Interviewer: What is the starting design, and how does it sit on its target?

The target, a CopG family transcriptional regulator from Alkalispirochaeta: MAAPSEQKIRYGFVGIIVENRQRLGARINQILATHADCIVGRLGLPNLEEGTLSIITLIVRASTDEMGSLSGKLGALPGVTVKTGLQSLPGATTPGGEPGAESGAESGEKP

The starting minibinder, 65 residues long: EEEELAELLDEFFIDPDALKLLRERRGKNYSVFEFSKDPSTIYDAVLFYDESGEIIAYVVWTRRQ

In silico complex, binder last:
Amino acid sequence: MAAPSEQKIRYGFVGIIVENRQRLGARINQILATHADCIVGRLGLPNLEEGTLSIITLIVRASTDEMGSLSGKLGALPGVTVKTGLQSLPGATTPGGEPGAESGAESGEKP
Amino acid sequence: EEEELAELLDEFFIDPDALKLLRERRGKNYSVFEFSKDPSTIYDAVLFYDESGEIIAYVVWTRRQ
């Protein structure tokens, strides 16, 4: 069962790559404003590639459901790419012998 | 002329209608702003500029009171 992870607030990040800031900026701002309570910081480089590319990084404090809602809305915009991550659940019960607890396990995959 | 603030907020994708400017400081290649959304929520922003005045980076973060 994975229900508890929806209620836990965890720190994470959202990376946003925007290819048309002039067209998309207001809509992105609207989305971010509706999630303002979970956004604790942001950094932006708005004029990459001579103004044709903008990148925003958010630091968030959010549940899995809130992260999914935020990233889904942003990623649905054409010309916007979104990458996210949330801190793993406390792993005290998953050191490798756990009896099937419902932890939000982070799969150890590498490129 | 108007407030560089409105242009700044639009550049940061922050809703300018929800914020009230509390403090502003300017350095040679940076500006610092502090905004209030409500009594319990403060935003801080720093903008960095190149020599032509273009924004090359910005950081905004929130603190709750």

Designer: Every structure and outcome here is computed, not measured in an assay. The binder's fourth strand pairs with a target strand, with Tyr58, Val60 and Thr62 making backbone hydrogen bonds to target Gly44, Arg42 and Val40. Binder Glu11 forms a salt bridge with target Arg21. Each trial modifies the best design so far, called the reference.

Interviewer: What do F13L and I56M do in the first trial?

Designer: Binder Phe13 rests against target Leu32 and Arg42, while binder Ile56 grazes Leu45 and Pro46. The pair is predicted to be harmless, and the reference stays. Leu13 has no lasting contact, suggesting that Phe13's packing is dispensable here.

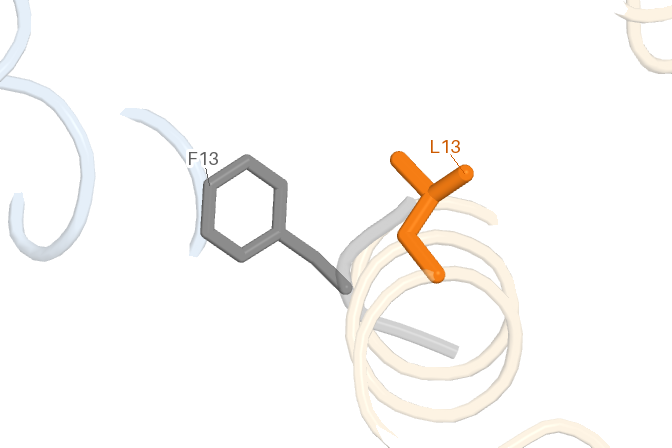
F13L, with no target residue near enough to draw; close-ups show old side chains gray, new ones orange and target residues blue. Dashes in these pictures mark polar contacts in a single prediction; the text counts only contacts that most of the models share.

Interviewer: And F12V, F13A and I14G?

Designer: Both phenylalanines touch target Arg42, while Ile14 has no steady partner. The variant ties in silico and is set aside. The pose shifts, and binder Glu11 trades its salt bridge for packing against target Asn29, perhaps offsetting the lost aromatic contacts.

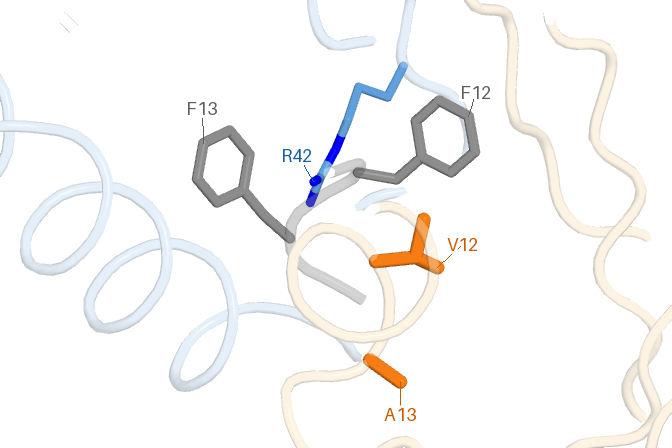
F13A and F12V beside target Arg42.

Interviewer: What about F12V with V60I?

Designer: Phe12 and Val60 both hydrogen-bond to target Arg42 through the backbone. This pair outperforms in silico and becomes the reference. Val12 only brushes Arg42, but Ile60 keeps its bond and adds packing there. A larger, strand-favoring side chain may help, though neither mutation is isolated.

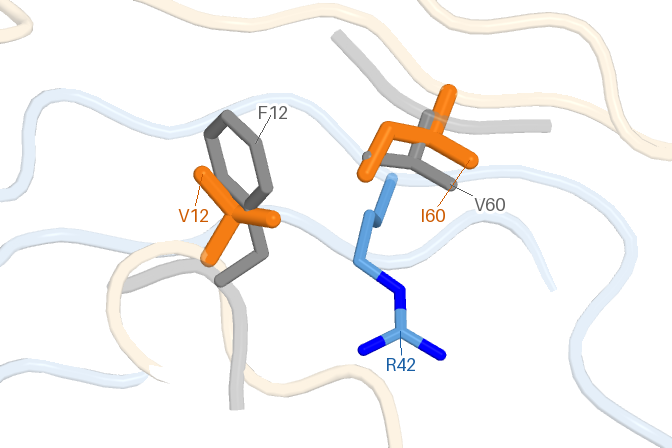
V60I and F12V beside target Arg42.

Interviewer: How do L19F, I55L and W61I fare?

Designer: Leu19 has no regular target contact, Ile55 touches target Pro46 and bonds to Asn47, and Trp61 skims Val40 and Gly41. The set is predicted to be helpful and is carried forward. Those contacts persist, while binder Glu54 gains packing against target Asn47, and Thr62 against Val40. Binder Phe13 leaves target Leu32, and a salt bridge to target Asp37 goes. The strand may settle better, but no single mutation can be credited.

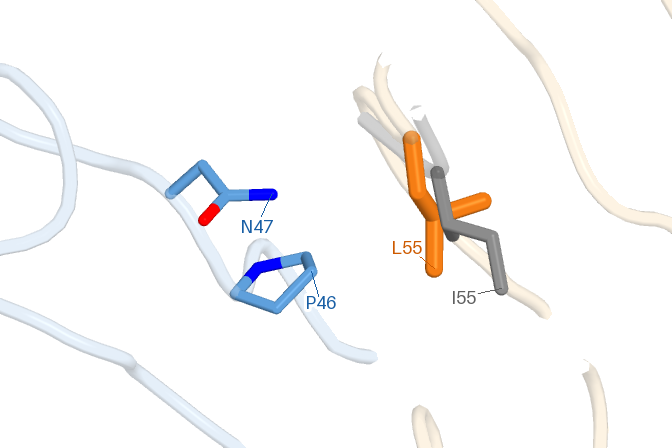
I55L with target Pro46 and Asn47.

Interviewer: What happens with F13W, I14H and Y58S?

Designer: Phe13 now lies against target Arg21, Gly25, Asn29 and Ile56, and Ile14 contacts Asn29 and Arg42. Tyr58 covers target Arg42, Leu43, Gly44 and Pro46. The variant underperforms badly in silico. Ser58 keeps only the backbone bond, Trp13 disengages, and His14 touches target Ala26. Losing the tyrosine's broad surface plausibly contributes.

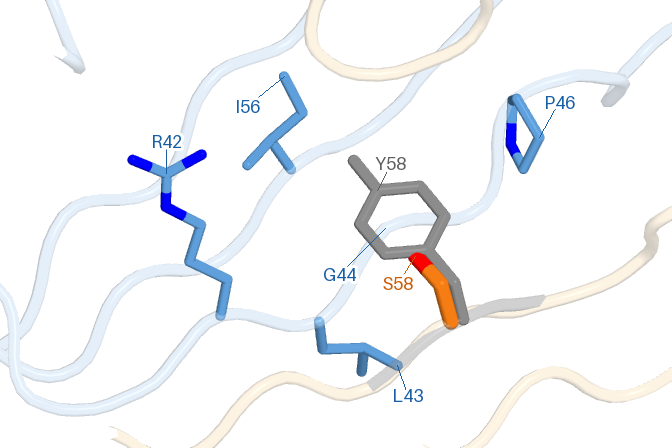
Y58S with target Arg42, Leu43, Gly44 and Pro46.

Interviewer: And A57P with V59I?

Designer: Ala57 sits against target Leu45, and Val59 against Leu43. Together the mutations are predicted to be very harmful, and no reliable bound arrangement emerges. Proline is the likelier cause, since it lacks an amide hydrogen and distorts strands.

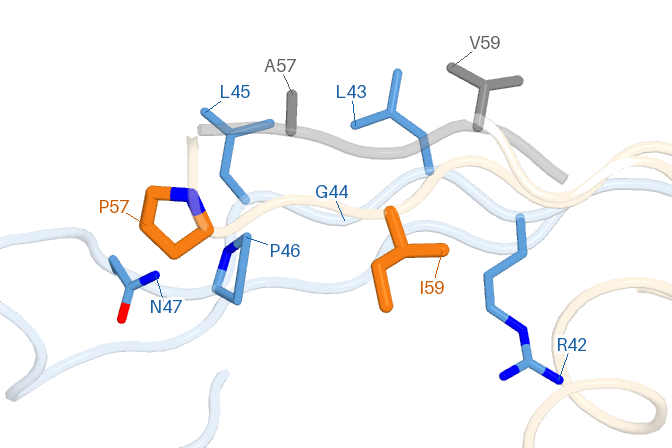
A57P and V59I overlaid on the reference pose, along target Arg42 through Asn47.

Interviewer: What of F13L, I14F, D15S and I60P?

Designer: The three loop residues all reach target Asn29, Asp15 only faintly, and Ile60 pairs with the backbone of target Arg42. In silico, this variant underperforms by a wide margin. It cannot be placed with confidence, probably because proline cannot donate a hydrogen bond for strand pairing, although the loop mutations may contribute.

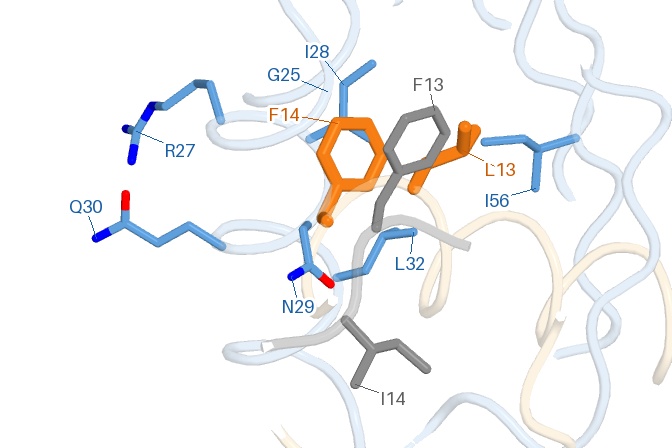
F13L and I14F overlaid on the reference pose, near target Gly25, Asn29 and Leu32.

Interviewer: How about F13S and A57Y?

Designer: Phe13 occupies the patch around target Asn29, and Ala57 meets Leu45. The pair is predicted to be harmful. Ser13 retains only Asn29, while Tyr57 finds no additional partner. Either the reduced loop packing or the added bulk could be responsible.

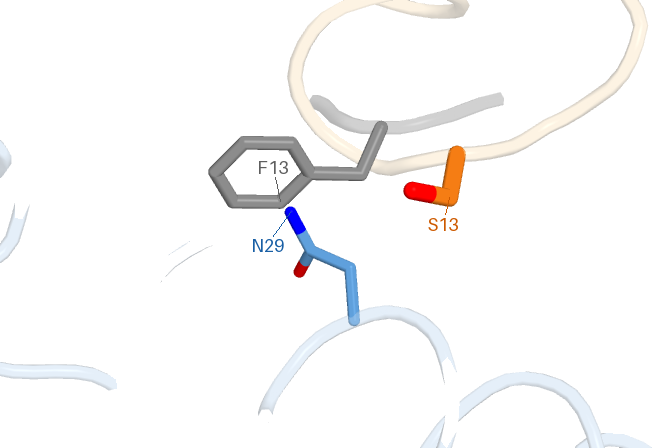
F13S beside target Asn29.

Interviewer: What comes of F13W, A57L, I60L and T62H?

Designer: Phe13 and Ala57 start as before, with Ile60 and Thr62 paired to target Arg42 and Val40. The combination underperforms severely in silico. Leu57 adds contact with target Leu43 and His62 bonds to Ile39, but Trp13 loses its hold and binder Glu11 loses its salt bridge. Those losses may outweigh the gains, and leucine and histidine favor strands less than the beta-branched residues they replace.

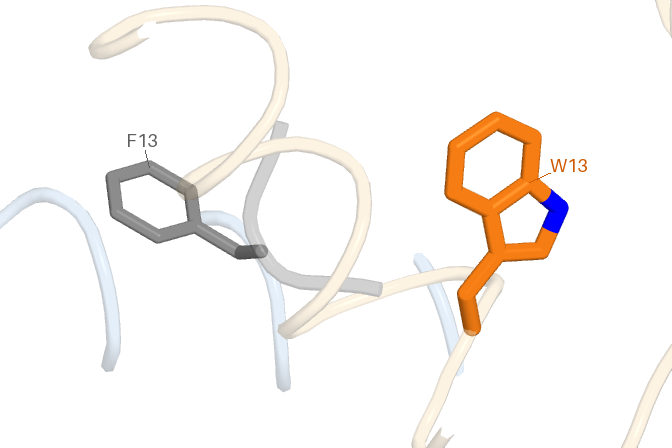
F13W, with no target residue within drawing range.

Interviewer: And F13N with T62I?

Designer: Phe13 still covers its patch, and Thr62 bonds to and leans on target Val40. These mutations are predicted to be helpful, so both enter the reference. Asn13 touches only target Asn29, while Ile62 extends its packing to Ile39. Binder Arg64 gains bonds to the backbones of target Ala36 and Ile39 and rests against Asp37. Isoleucine plausibly suits this hydrophobic spot and secures the strand's end, though Asn13 may share the credit.

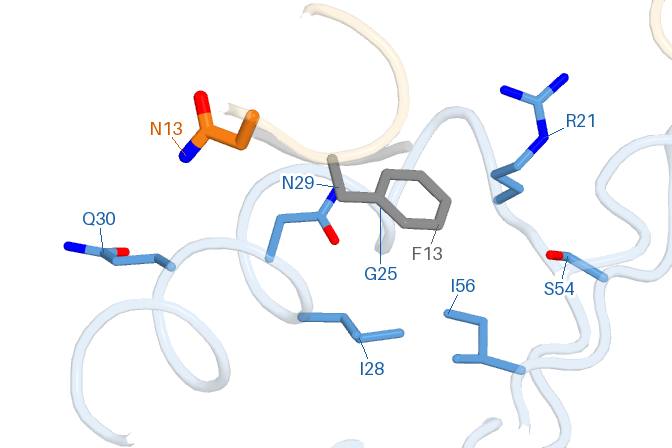
F13N among target Arg21, Gly25, Asn29 and Ile56.

Interviewer: What do E1G, S36A, P39E and Y49F do?

Designer: None of these binder residues consistently touches the target. The variant outperforms in silico, and all four mutations are kept. The replacements make no steady contact either, so the interface does not explain the gain.

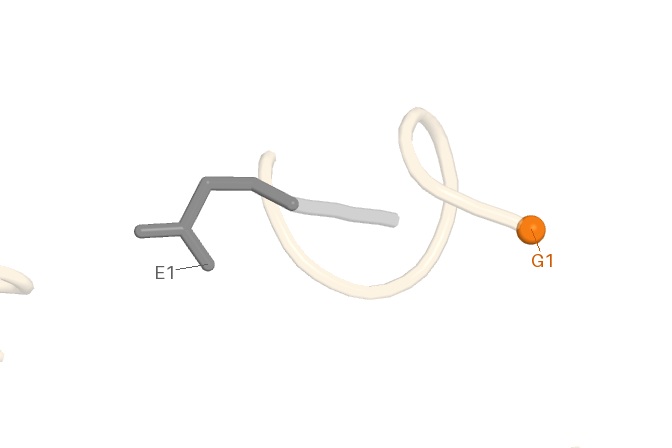
E1G, with no target residue close enough to show.

Interviewer: How do A6I, I14G and V59I compare?

Designer: In this reference, Ala6 and Ile14 lack stable target partners, and Val59 meets target Leu43. The trio is predicted to be harmful. Ile59 keeps that contact, but binder Glu11 loses target Arg21, Asn29 and Pro46, suggesting a disturbance around the first helix.

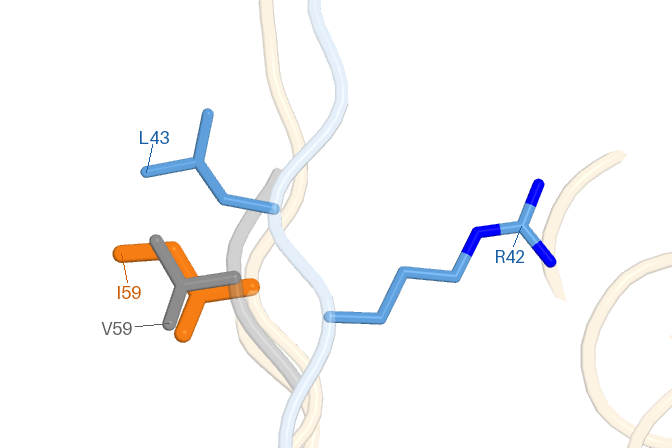
V59I with target Arg42 and Leu43.

Interviewer: And just I14G and V59I?

Designer: Of the two, only Val59 holds a target contact. The pair also underperforms in silico, so the decline does not require A6I. Unchanged contacts offer no explanation. Glycine may loosen this loop, although it is tolerated among different neighbors in the second trial.

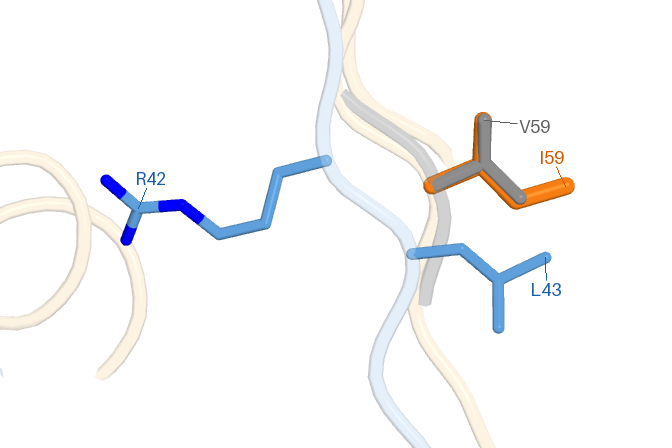
V59I beside target Arg42 and Leu43.

Interviewer: What about D10N, N13A, P16V and S40N?

Designer: Only Asn13 steadily touches the target, at Asn29. This set is predicted to be harmful. Ala13 preserves that contact, but binder Glu11 exchanges its salt bridge with target Arg21 for a backbone bond and loses Asn29 and Pro46. That may cost more than binder Ile14 gains by reaching target Arg42.

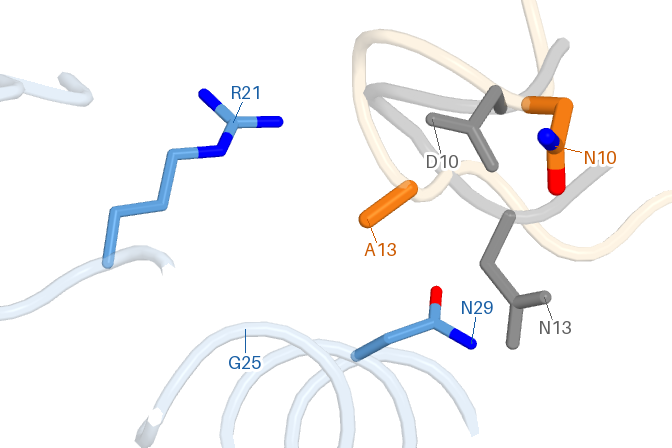
N13A and D10N near target Arg21, Gly25 and Asn29.

Interviewer: And D10N with V59I?

Designer: Asp10 has no persistent target partner, and Val59 rests on target Leu43. The pair is predicted to be harmless, leaving the reference unchanged. Ile59 maintains the contact, which suggests that the earlier declines involving either mutation owe more to their companions.

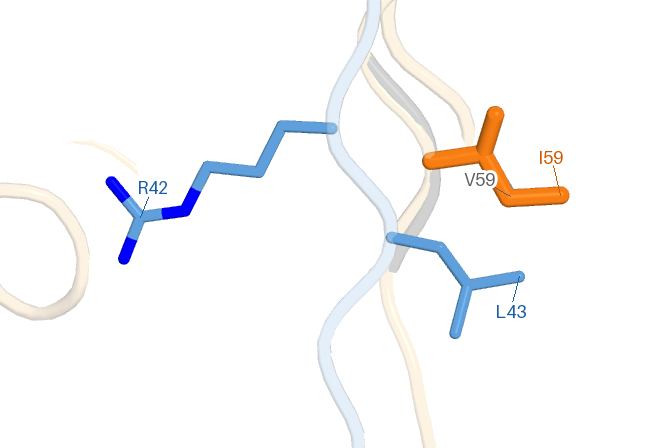
V59I near target Arg42 and Leu43.

Interviewer: What happens with A45I, S52K and V59I?

Designer: Among these binder residues, only Val59 engages the target, again at Leu43. The variant performs about equally in silico and is not adopted. Ile59 holds Leu43, while binder Glu11 loses target Pro46 and Asn13 loses Asn29, so those two contacts seem expendable.

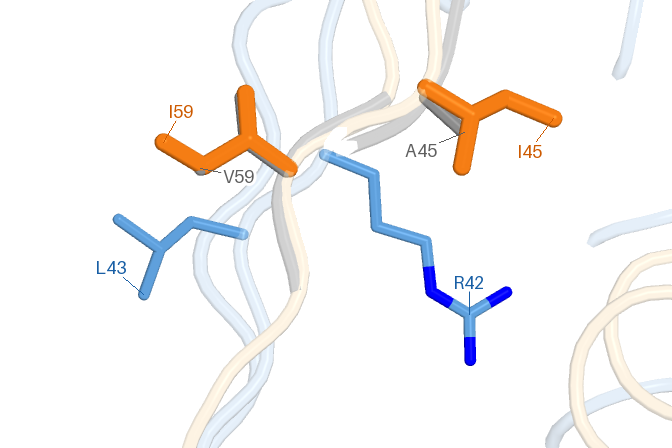
V59I and A45I, shown with target Arg42 and Leu43.

Interviewer: Which design is best overall?

Designer: The one from the eleventh trial, which far outperforms the start in silico. It carries E1G, F12V, F13N, L19F, S36A, P39E, Y49F, I55L, V60I, W61I and T62I.

Its sequence: GEEELAELLDEVNIDPDAFKLLRERRGKNYSVFEFAKDESTIYDAVLFFDESGELIAYVIIIRRQ

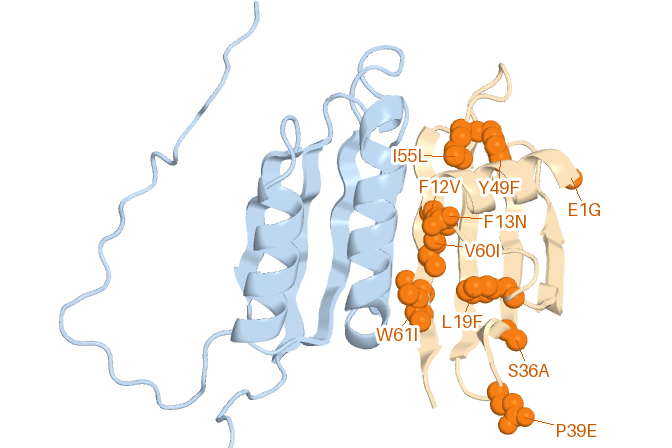
The final complex, with the target pale blue, the binder pale orange and mutated side chains as orange spheres.

Interviewer: So what does this target want from a binder?

Designer: The predictions favor an unbroken strand paired with target Val40, Arg42 and Gly44. On the binder, that means small Ala57 against target Leu45, aromatic Tyr58 spanning Arg42 to Pro46, valine or isoleucine at 59 against Leu43, and beta-branched hydrophobic residues at 60 and 62. Around the strand, they favor acidic Glu11 facing target Arg21, Leu55 beside target Pro46 and Asn47, and Arg64 bonding to the target's backbone. Binder positions 12 and 13 need not be aromatic.

They disfavor proline in the pairing strand, serine at 58, bulk at 57, tryptophan at 13 and, in the final design, glycine at 14. Because the mutations come in groups, each of these preferences remains an inference.